# Reading an antibody interface with FlbD

A glutamate on a helix of the actinomycete flagellar protein FlbD sits between arginines of the starting antibody, forming a salt bridge with each. The site around it takes in more of that helix and the nearby strands and loops.

Target sequence: MILVTRLNGPAFALNPDLVERADCTPDTVITLVDGTKYVIAESVPEFIELVRTYRASLISAAQRMEPTPEPVFDDDPDSDSADVTNVVPLHRKER

Starting antibody Fv: VH: QVQLQQSGPRLVRPSQTLSLTCAISGDSISSVLRRWSWIRQSPSRGLEWLGRTFVGTIVINYYAVSVKSRITVNPDTSRNQFTLQLNSVTPEDTALYYCARIRRTSSSANALDYWGQGTLVTVSS VL: QSALTQPASVSGSPGQSITISCTGTSSDVGGLKLLSWYQQHPDKAPKVLLYDVSERASGVSSRFSGSKSGNTASLTISGLQAEDQADYHCSSLASSTSLVFGGGTKLTVL

Predicted complex (target, then binder):
């Protein structure tokens, strides 16, 4: 989930995996795969950076997770910090 | 406890470059939830937004149309600060200059919530 | 010259309510977006009062309230006090990349 800002309302969490495209007209319009549209305050370059940073933070966080004896992925060769991300990875809770 | 501390010369001659620094404490310049702005204030124009920097894995800057041919904002992540450079100044650039933070959270979208102390810059020969 | 129009001055007596307006000057940009209000005492930096039209910043008295109708936003100060004498600025997102301020309003408490 990434935090984005409505032009006429509060910020909200967006699932970037559901985004089909972002257009500048001249406002940034996010179109979801189901056709739903949001007009956001972030520029298209800023939005792309939010998505990239989110996905990078998921990889970094997964590499820092202690592997269990189950069939999880192998080594964490890097111990990198998630220094620029305040958007936490989506966790599977009771949802 | 976020503080923005400004520094730089207060007198600049016409045609020279105005250069100011904003040092950040209690926060990081490298945050996708923040933008860092320069604003100026004069009796004739009031508050005037000049530009902002967004520091992710790349730097994304935007500038006001009125100054975009002359302005540069440079973040410095190693010193946790950002600078304003305004080229080819005239007496019309005499103003009180502020740096400020734009914070974007679920509860504080697009507000200039922390401001530097202000630097009065006089452009005079 | 500002893209946002504010009255140059307003005045009121202690205990009164006053309203300061902020009107967008271009319908082409779709009105007031992510509107904020700032209070500025003499020789001080501006301080945020309200964001997103009506949300009070931390530590701001409930005497300050905000609203928006069409292309006009309003800051209302109820129970006017001497310390409310200051300049008041509105700000809006002009585009996805730029911010504008109103011309400012000087509030005088009589």
């Amino acid at each position: 989930m990434i935090l984005v800002t409505r032009l006429n309302g509060p910020a909200f969490a967006l699932n970037p995996d559901l985004v089909e495209r972002a257009d500048c007209t001249p406002d940034t319009v996010i179109t979801l795969v189901d056709g739903t549209k949001y007009v956001i305050a972030e520029s298209v370059p800023e939005f792309i950076e939010l998505v990239r940073t989110y996905r990078a933070s998921l990889i970094s966080a997964a590499q820092r997770m202690e592997p269990t004896p189950e069939p999880v992925f192998d080594d964490d060769p890097d111990s990198d910090s998630a220094d620029v991300t305040n958007v936490v990875p989506l966790h599977r809770k009771e949802r | 406890q976020v503080q923005l501390q400004q520094s730089g010369p207060r007198l600049v001659r016409p045609s020279q470059t105005l250069s100011l620094t904003c040092a950040i404490s209690g926060d990081s310049i490298s945050s996708v939830l923040r933008r860092w702005s320069w604003i100026r204030q004069s009796p004739s124009r009031g508050l005037e937004w000049l530009g902002r920097t967004f520091v992710g894995t790349i730097v994304i800057n935007y500038y006001a149309v009125s100054v975009k041919s002359r302005i540069t904002v440079n973040p410095d992540t190693s010193r946790n600060q950002f600078t304003l450079q305004l080229n080819s100044v005239t007496p019309e650039d005499t103003a009180l200059y502020y740096c400020a933070r734009i914070r974007r959270t679920s509860s504080s979208a697009n507000a200039l919530d922390y401001w530097g102390q202000g630097t009065l810059v006089t452009v005079s020969s | 010259q500002s893209a946002l129009t504010q009255p140059a001055s307003v005045s009121g007596s202690p205990g009164q309510s006053i309203t300061i307006s902020c009107t967008g000057t271009s319908s082409d940009v779709g009105g007031l977006k992510l509107l904020s209000w700032y209070q500025q005492h003499p020789d001080k930096a501006p301080k945020v009062l309200l964001y997103d039209v009506s949300e009070r910043a931390s530590g701001v008295s409930s005497r300050f309230s905000g609203s928006k109708s069409g292309n006009t936003a309003s800051l209302t100060i109820s129970g006017l006090q001497a310390e409310d004498q200051a300049d008041y600025h509105c700000s809006s997102l002009a585009s996805s990349t730029s911010l504008v301020f109103g011309g400012g309003t000087k509030l005088t408490v009589l």

HC and LC mark the binder's heavy and light chains, each numbered sequentially. All structures and binding outcomes here are computer predictions, not measurements. Each mutant is made from the best design so far, and its edits carry forward only where stated.

## LC L to T at position 93

Q: LC L93, in CDR-L3, rests against target A41. Which is predicted to bind more tightly, the threonine mutant or the starting design?

A: The starting design, by far. The mutant cannot be placed reliably on the target. A shorter, more polar side chain probably gives up a useful hydrophobic contact.

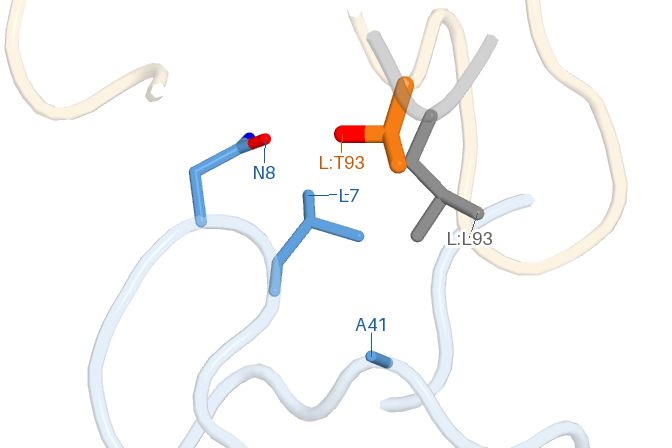
LC L to T at position 93, with the old side chain gray, the new one orange, and target L7, N8 and A41 blue. Dashes in these pictures mark polar contacts in a single prediction; the description keeps to bonds found in a majority of the models.

## HC I to N at position 60

Q: HC I60, in CDR-H2, lies against target P45 and E46. If it becomes asparagine, which way does predicted binding move?

A: Downward, and the binding geometry becomes uncertain. A polar amide may be a poor partner for the proline ring.

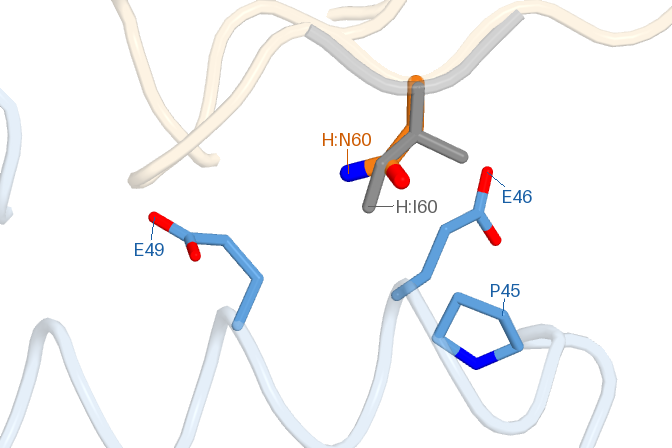
HC I to N at position 60, overlaid on the earlier pose beside target P45, E46 and E49.

## HC F to K at position 54

Q: HC F54, in CDR-H2, covers target E46 and E49. Does lysine here count as a predicted gain in binding?

A: No, it is a large loss, with no dependable pose. Despite the acidic neighbours, this position seems to need nonpolar surface more than positive charge.

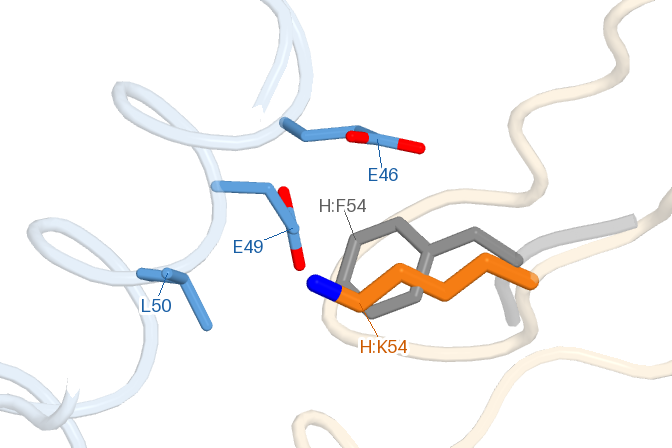
HC F to K at position 54, overlaid on the earlier pose beside target E46, E49 and L50.

## LC T to S at position 97

Q: LC T97, in CDR-L3, only grazes target S43. Does serine leave the target more firmly bound in the model?

A: No, about as firmly. Serine makes no lasting contact, and elsewhere HC T57 loses its hydrogen bond to target R52. Neither interaction appears to matter much.

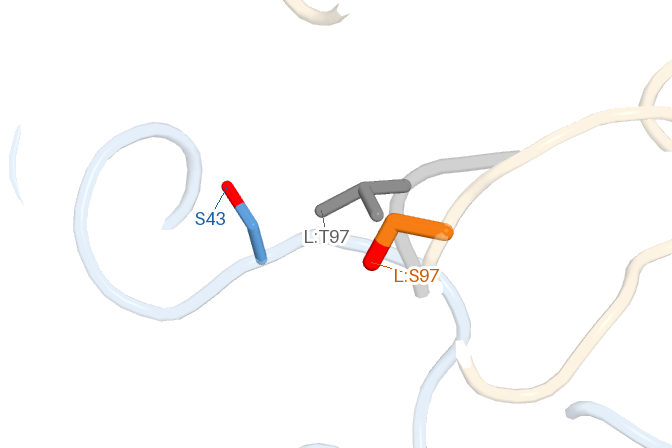
LC T to S at position 97, near target S43.

## HC T to F at position 57 and L to F at position 112

Q: HC T57, in CDR-H2, hydrogen-bonds to target E49 and R52, while HC L112, in CDR-H3, has no stable target contact. What is the expected effect of phenylalanine at both?

A: Enhanced binding, and both edits carry forward. HC F57 keeps the backbone hydrogen bond to target E49 and lies across R52, T53 and A56, while HC F112 stays out of contact. Covering more helix plausibly explains the gain, though neither edit is tested alone.

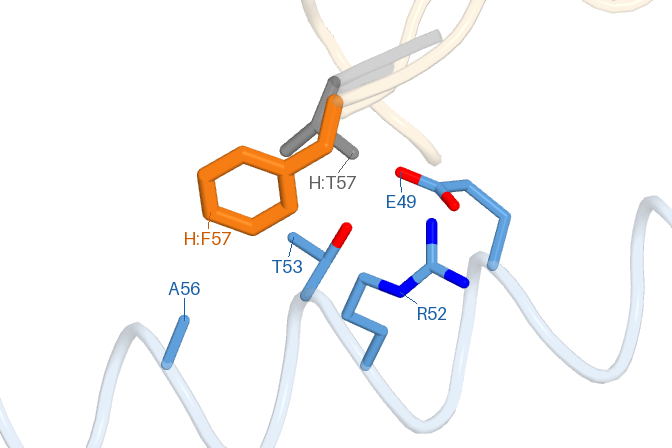
HC T to F at position 57, with target E49, R52, T53 and A56.

## HC I to K at position 60

Q: HC I60 meets target P45 and E46 at the start of the helix. Which is predicted to bind more tightly, a lysine mutant or the best design so far?

A: The best design so far, by a wide margin. As with asparagine, no reliable pose emerges, suggesting that this spot needs a hydrophobic side chain.

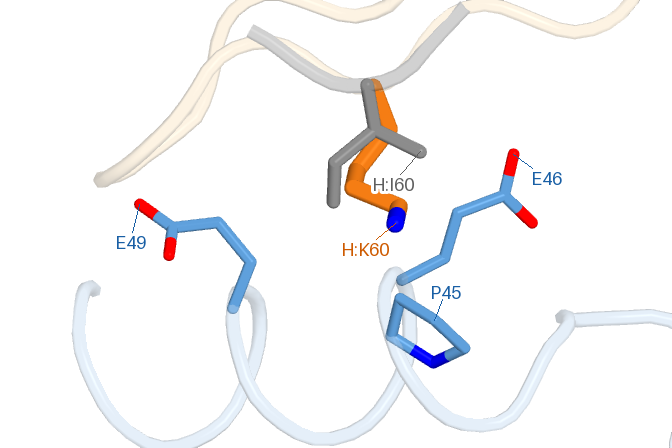
HC I to K at position 60, overlaid on the earlier pose beside target P45, E46 and E49.

## HC R to N at position 104 and LC S to K at position 96

Q: HC R104, in CDR-H3, forms a salt bridge with target E42, and LC S96, in CDR-L3, touches target S43. With asparagine and lysine respectively, where does predicted binding go?

A: Downward. HC N104 hydrogen-bonds to target T5 and E42, and LC K96 reaches target C24. Either the lost salt bridge or the bulkier lysine could be responsible.

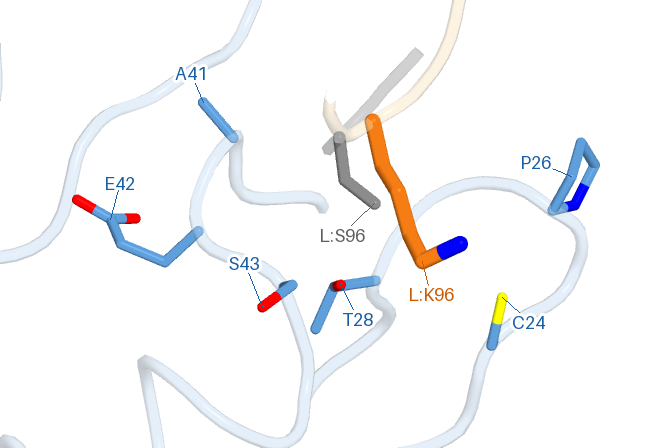
LC S to K at position 96, with target C24, P26, E42 and S43.

## HC R to L at position 104 and LC G to E at position 31

Q: HC R104 pairs with target E42, while LC G31, in CDR-L1, makes no regular contact. Do leucine and glutamate, respectively, bring a predicted gain?

A: No, they are roughly neutral. HC L104 leans on target T5, and LC E31 brushes target N8. The salt bridge looks replaceable, perhaps because the new contacts compensate.

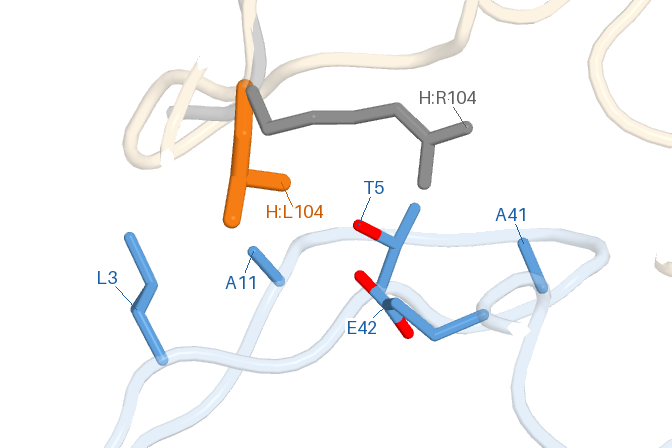
HC R to L at position 104, with target L3, T5 and E42.

## LC D to Q at position 52

Q: LC D52, in CDR-L2, sits against target G9 and hydrogen-bonds to its backbone. Is a glutamine mutant predicted to hold the target more firmly?

A: No, about as firmly. Glutamine keeps a hydrogen bond to that backbone, so the negative charge seems unnecessary.

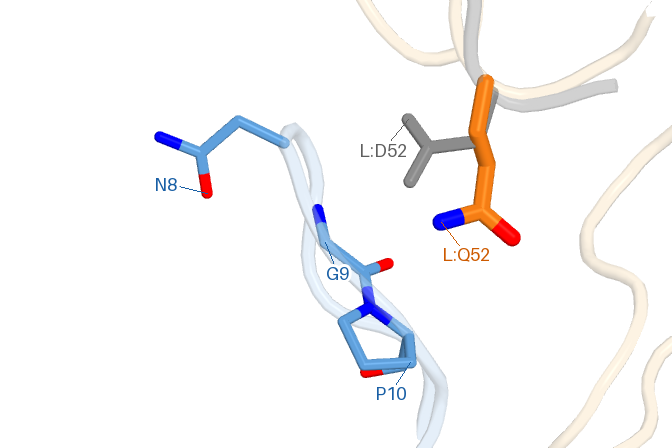
LC D to Q at position 52, with target N8, G9 and P10.

## HC R to K at position 35

Q: HC R35, in CDR-H1, forms a salt bridge with target E46. What is lysine expected to do to binding?

A: Essentially nothing. The bridge persists, suggesting that either positive side chain serves. Elsewhere, HC R104 gains contact with target L50 and a hydrogen bond to the target L3 backbone, without evident benefit.

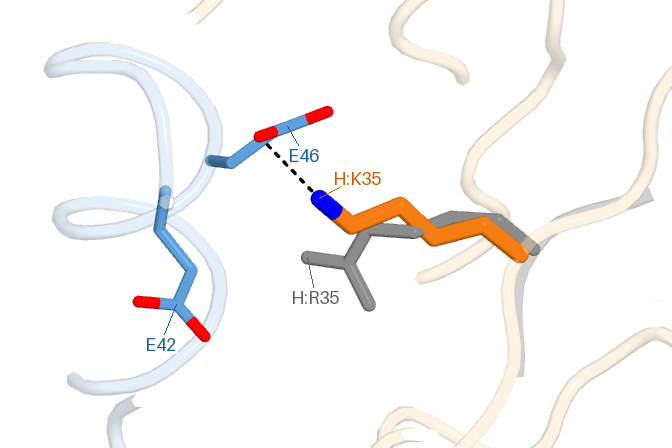
HC R to K at position 35, with target E42 and E46.

## LC K to R at position 33 and L to G at position 34

Q: In CDR-L1, LC K33 touches target L7 and pairs with D27. LC L34 contacts target T5 and L7, with a backbone hydrogen bond to the latter. Which is predicted to bind more tightly, the arginine and glycine mutant or the best design so far?

A: The best design so far, by a long way. LC R33 retains the salt bridge. LC G34 hydrogen-bonds through its backbone to target L7 and N8 but has no side chain to bury. Lost packing or added flexibility is a likely cause, although the edits are not separated.

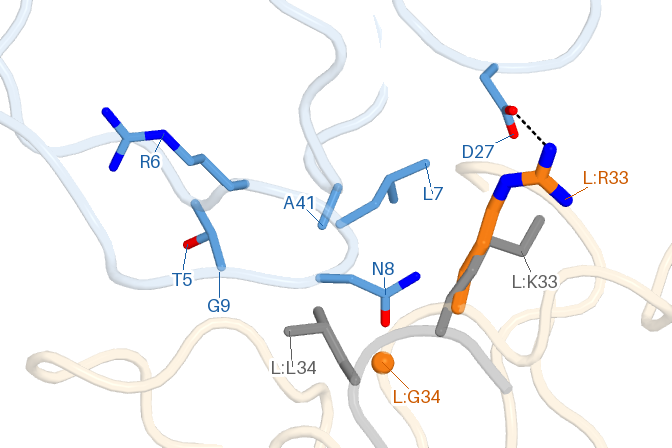
LC K to R at position 33 and L to G at position 34, with target T5, L7, N8 and D27.

## HC L to Y at position 33

Q: HC L33, in CDR-H1, touches L3 on a target strand. If it becomes tyrosine, which way does predicted binding move?

A: Upward, and the edit carries forward. HC Y33 contacts target L3 and L50 and hydrogen-bonds to the L3 backbone, while HC S106 also settles against that residue. The ring probably suits the leucine patch, with the hydroxyl anchoring it to the strand.

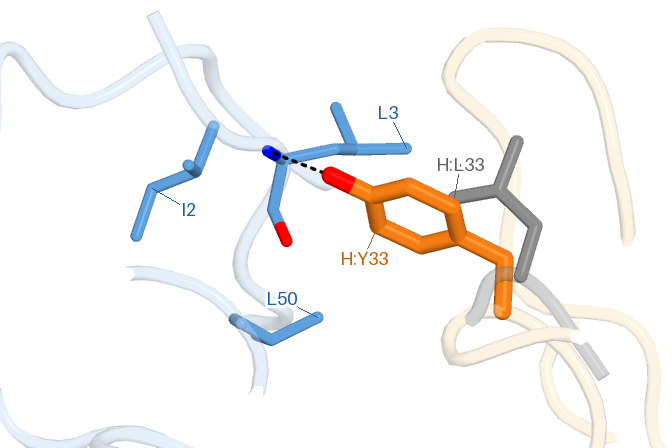
HC L to Y at position 33, with target I2, L3 and L50.

## HC R to A at position 52 and LC L to N at position 93

Q: HC R52, in CDR-H2, forms a salt bridge with target E46, and LC L93 rests on target A41. Do alanine and asparagine, respectively, give a predicted gain?

A: No, a loss. HC A52 falls out of contact, and LC N93 only skims target L7 and A41. HC Y62 gains a hydrogen bond to target E46, but HC R104 loses its bridge to target E42. Both edits may contribute.

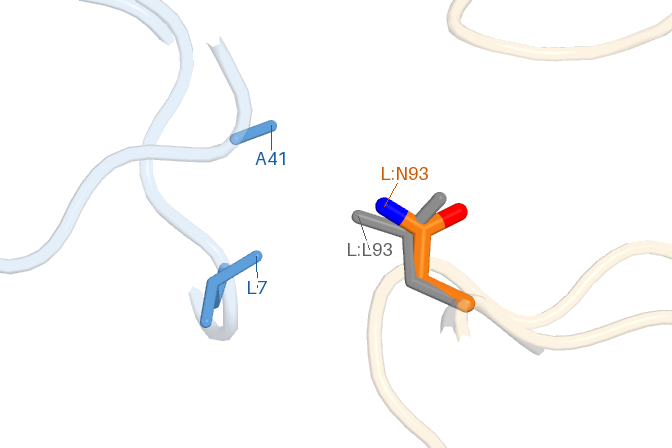
LC L to N at position 93, with target L7 and A41.

## HC F to N at positions 54 and 57

Q: HC F54 covers target E46 and E49, and HC F57 covers target R52, T53 and A56. Does asparagine at both leave the target more firmly bound in the model?

A: No, far less firmly, and no trustworthy pose remains. Removing both rings probably strips too much nonpolar cover from the helix, though each edit's share is unknown.

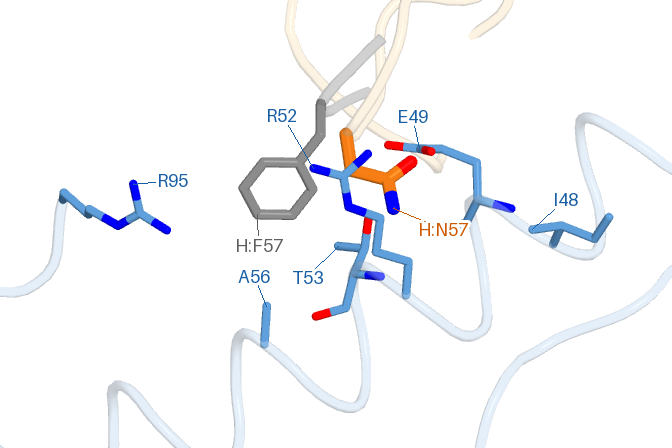
HC F to N at position 57, overlaid on the earlier pose beside target E49, R52, T53 and A56.

## HC R to S at position 52 and LC L to Y at position 32

Q: HC R52 pairs with target E46, while LC L32, in CDR-L1, scarcely reaches target N8. What is the expected effect of serine and tyrosine, respectively?

A: Greatly diminished binding. HC S52 loses contact. LC Y32 lies against target L7 and hydrogen-bonds to D27, while LC K33 loses its side-chain contacts with both. Broken salt bridges on each chain may explain the drop.

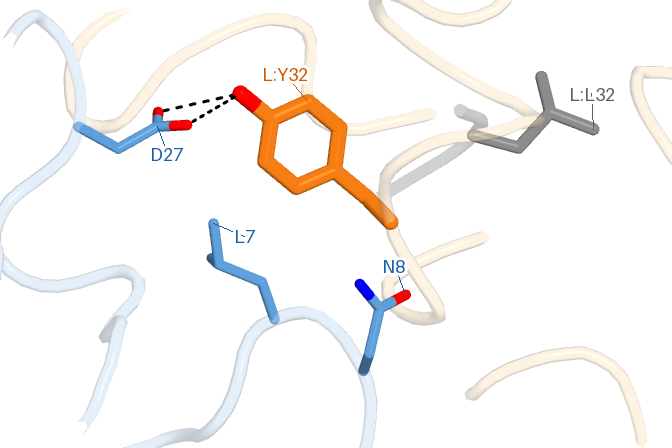
LC L to Y at position 32, with target L7, N8 and D27.

## HC Y to W at position 33 and R to L at position 35

Q: HC Y33 engages target L3 and L50, and HC R35 pairs with target E46. Which is predicted to bind more tightly, the tryptophan and leucine mutant or the best design so far?

A: The best design so far. HC W33 still covers the target leucines but lacks the hydrogen bond to the backbone. HC L35 hardly meets target E46, and HC R104 loses its salt bridge. These polar losses plausibly add up, but neither edit can be singled out.

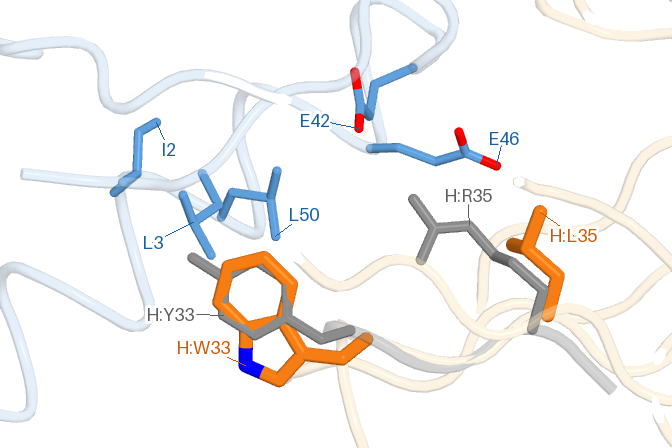
HC Y to W at position 33 and R to L at position 35, with target L3, E42, E46 and L50.

## HC F to M at position 54

Q: HC F54 lies over target E46 and E49. If it becomes methionine, where does predicted binding go?

A: Upward, and the edit carries forward. HC M54 keeps the same partners, and HC I60 now also reaches target E49. A flexible nonpolar chain may fit the glutamates' carbon stems better than a rigid ring.

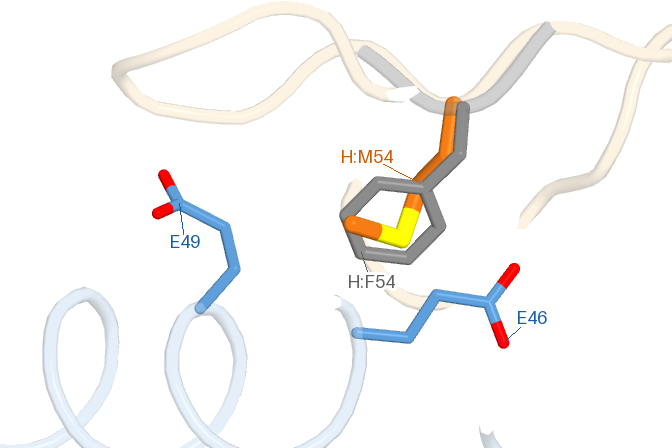
HC F to M at position 54, with target E46 and E49.

## The resulting design

The overall best design is predicted to bind far better than the start, with a confidently modelled interface. Its edits are all on HC: L to Y at position 33, F to M at position 54, T to F at position 57 and L to F at position 112.

Final sequence: VH: QVQLQQSGPRLVRPSQTLSLTCAISGDSISSVYRRWSWIRQSPSRGLEWLGRTMVGFIVINYYAVSVKSRITVNPDTSRNQFTLQLNSVTPEDTALYYCARIRRTSSSANAFDYWGQGTLVTVSS VL: QSALTQPASVSGSPGQSITISCTGTSSDVGGLKLLSWYQQHPDKAPKVLLYDVSERASGVSSRFSGSKSGNTASLTISGLQAEDQADYHCSSLASSTSLVFGGGTKLTVL

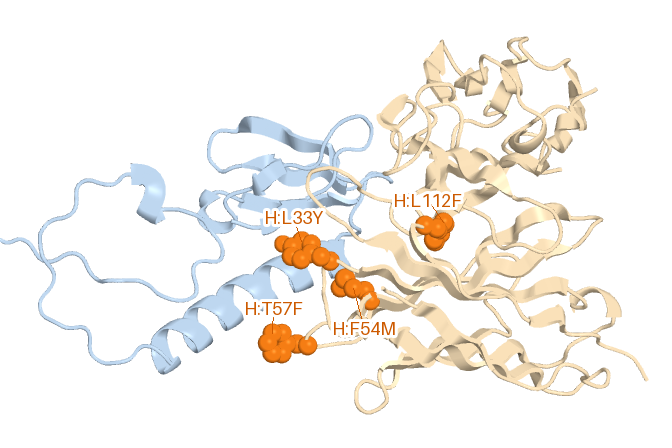
The whole final complex, with the target pale blue, the binder pale orange and the side chains that differ from the start as orange spheres.

## What FlbD wants from a binder

The predictions favor nonpolar cover along the target helix from P45 to A56: methionine at HC 54, isoleucine at HC 60 and probably phenylalanine at HC 57. At HC 33 they favor tyrosine, which both covers target L3 and L50 and bonds to the strand backbone.

They also favor keeping positive side chains at HC 35 and HC 52 opposite target E46, although these charges are removed only in paired edits. Lysine serves as well as arginine at HC 35. Leucine appears to suit LC 93, against target A41, and LC 34, against target T5 and L7. LC 52 and LC 97 tolerate modest changes.

The predictions argue against lysine or asparagine in the nonpolar helix contacts, shrinking those LC leucines, and possibly displacing LC K33 from target D27. A nearby glutamate alone is no reason to add positive charge.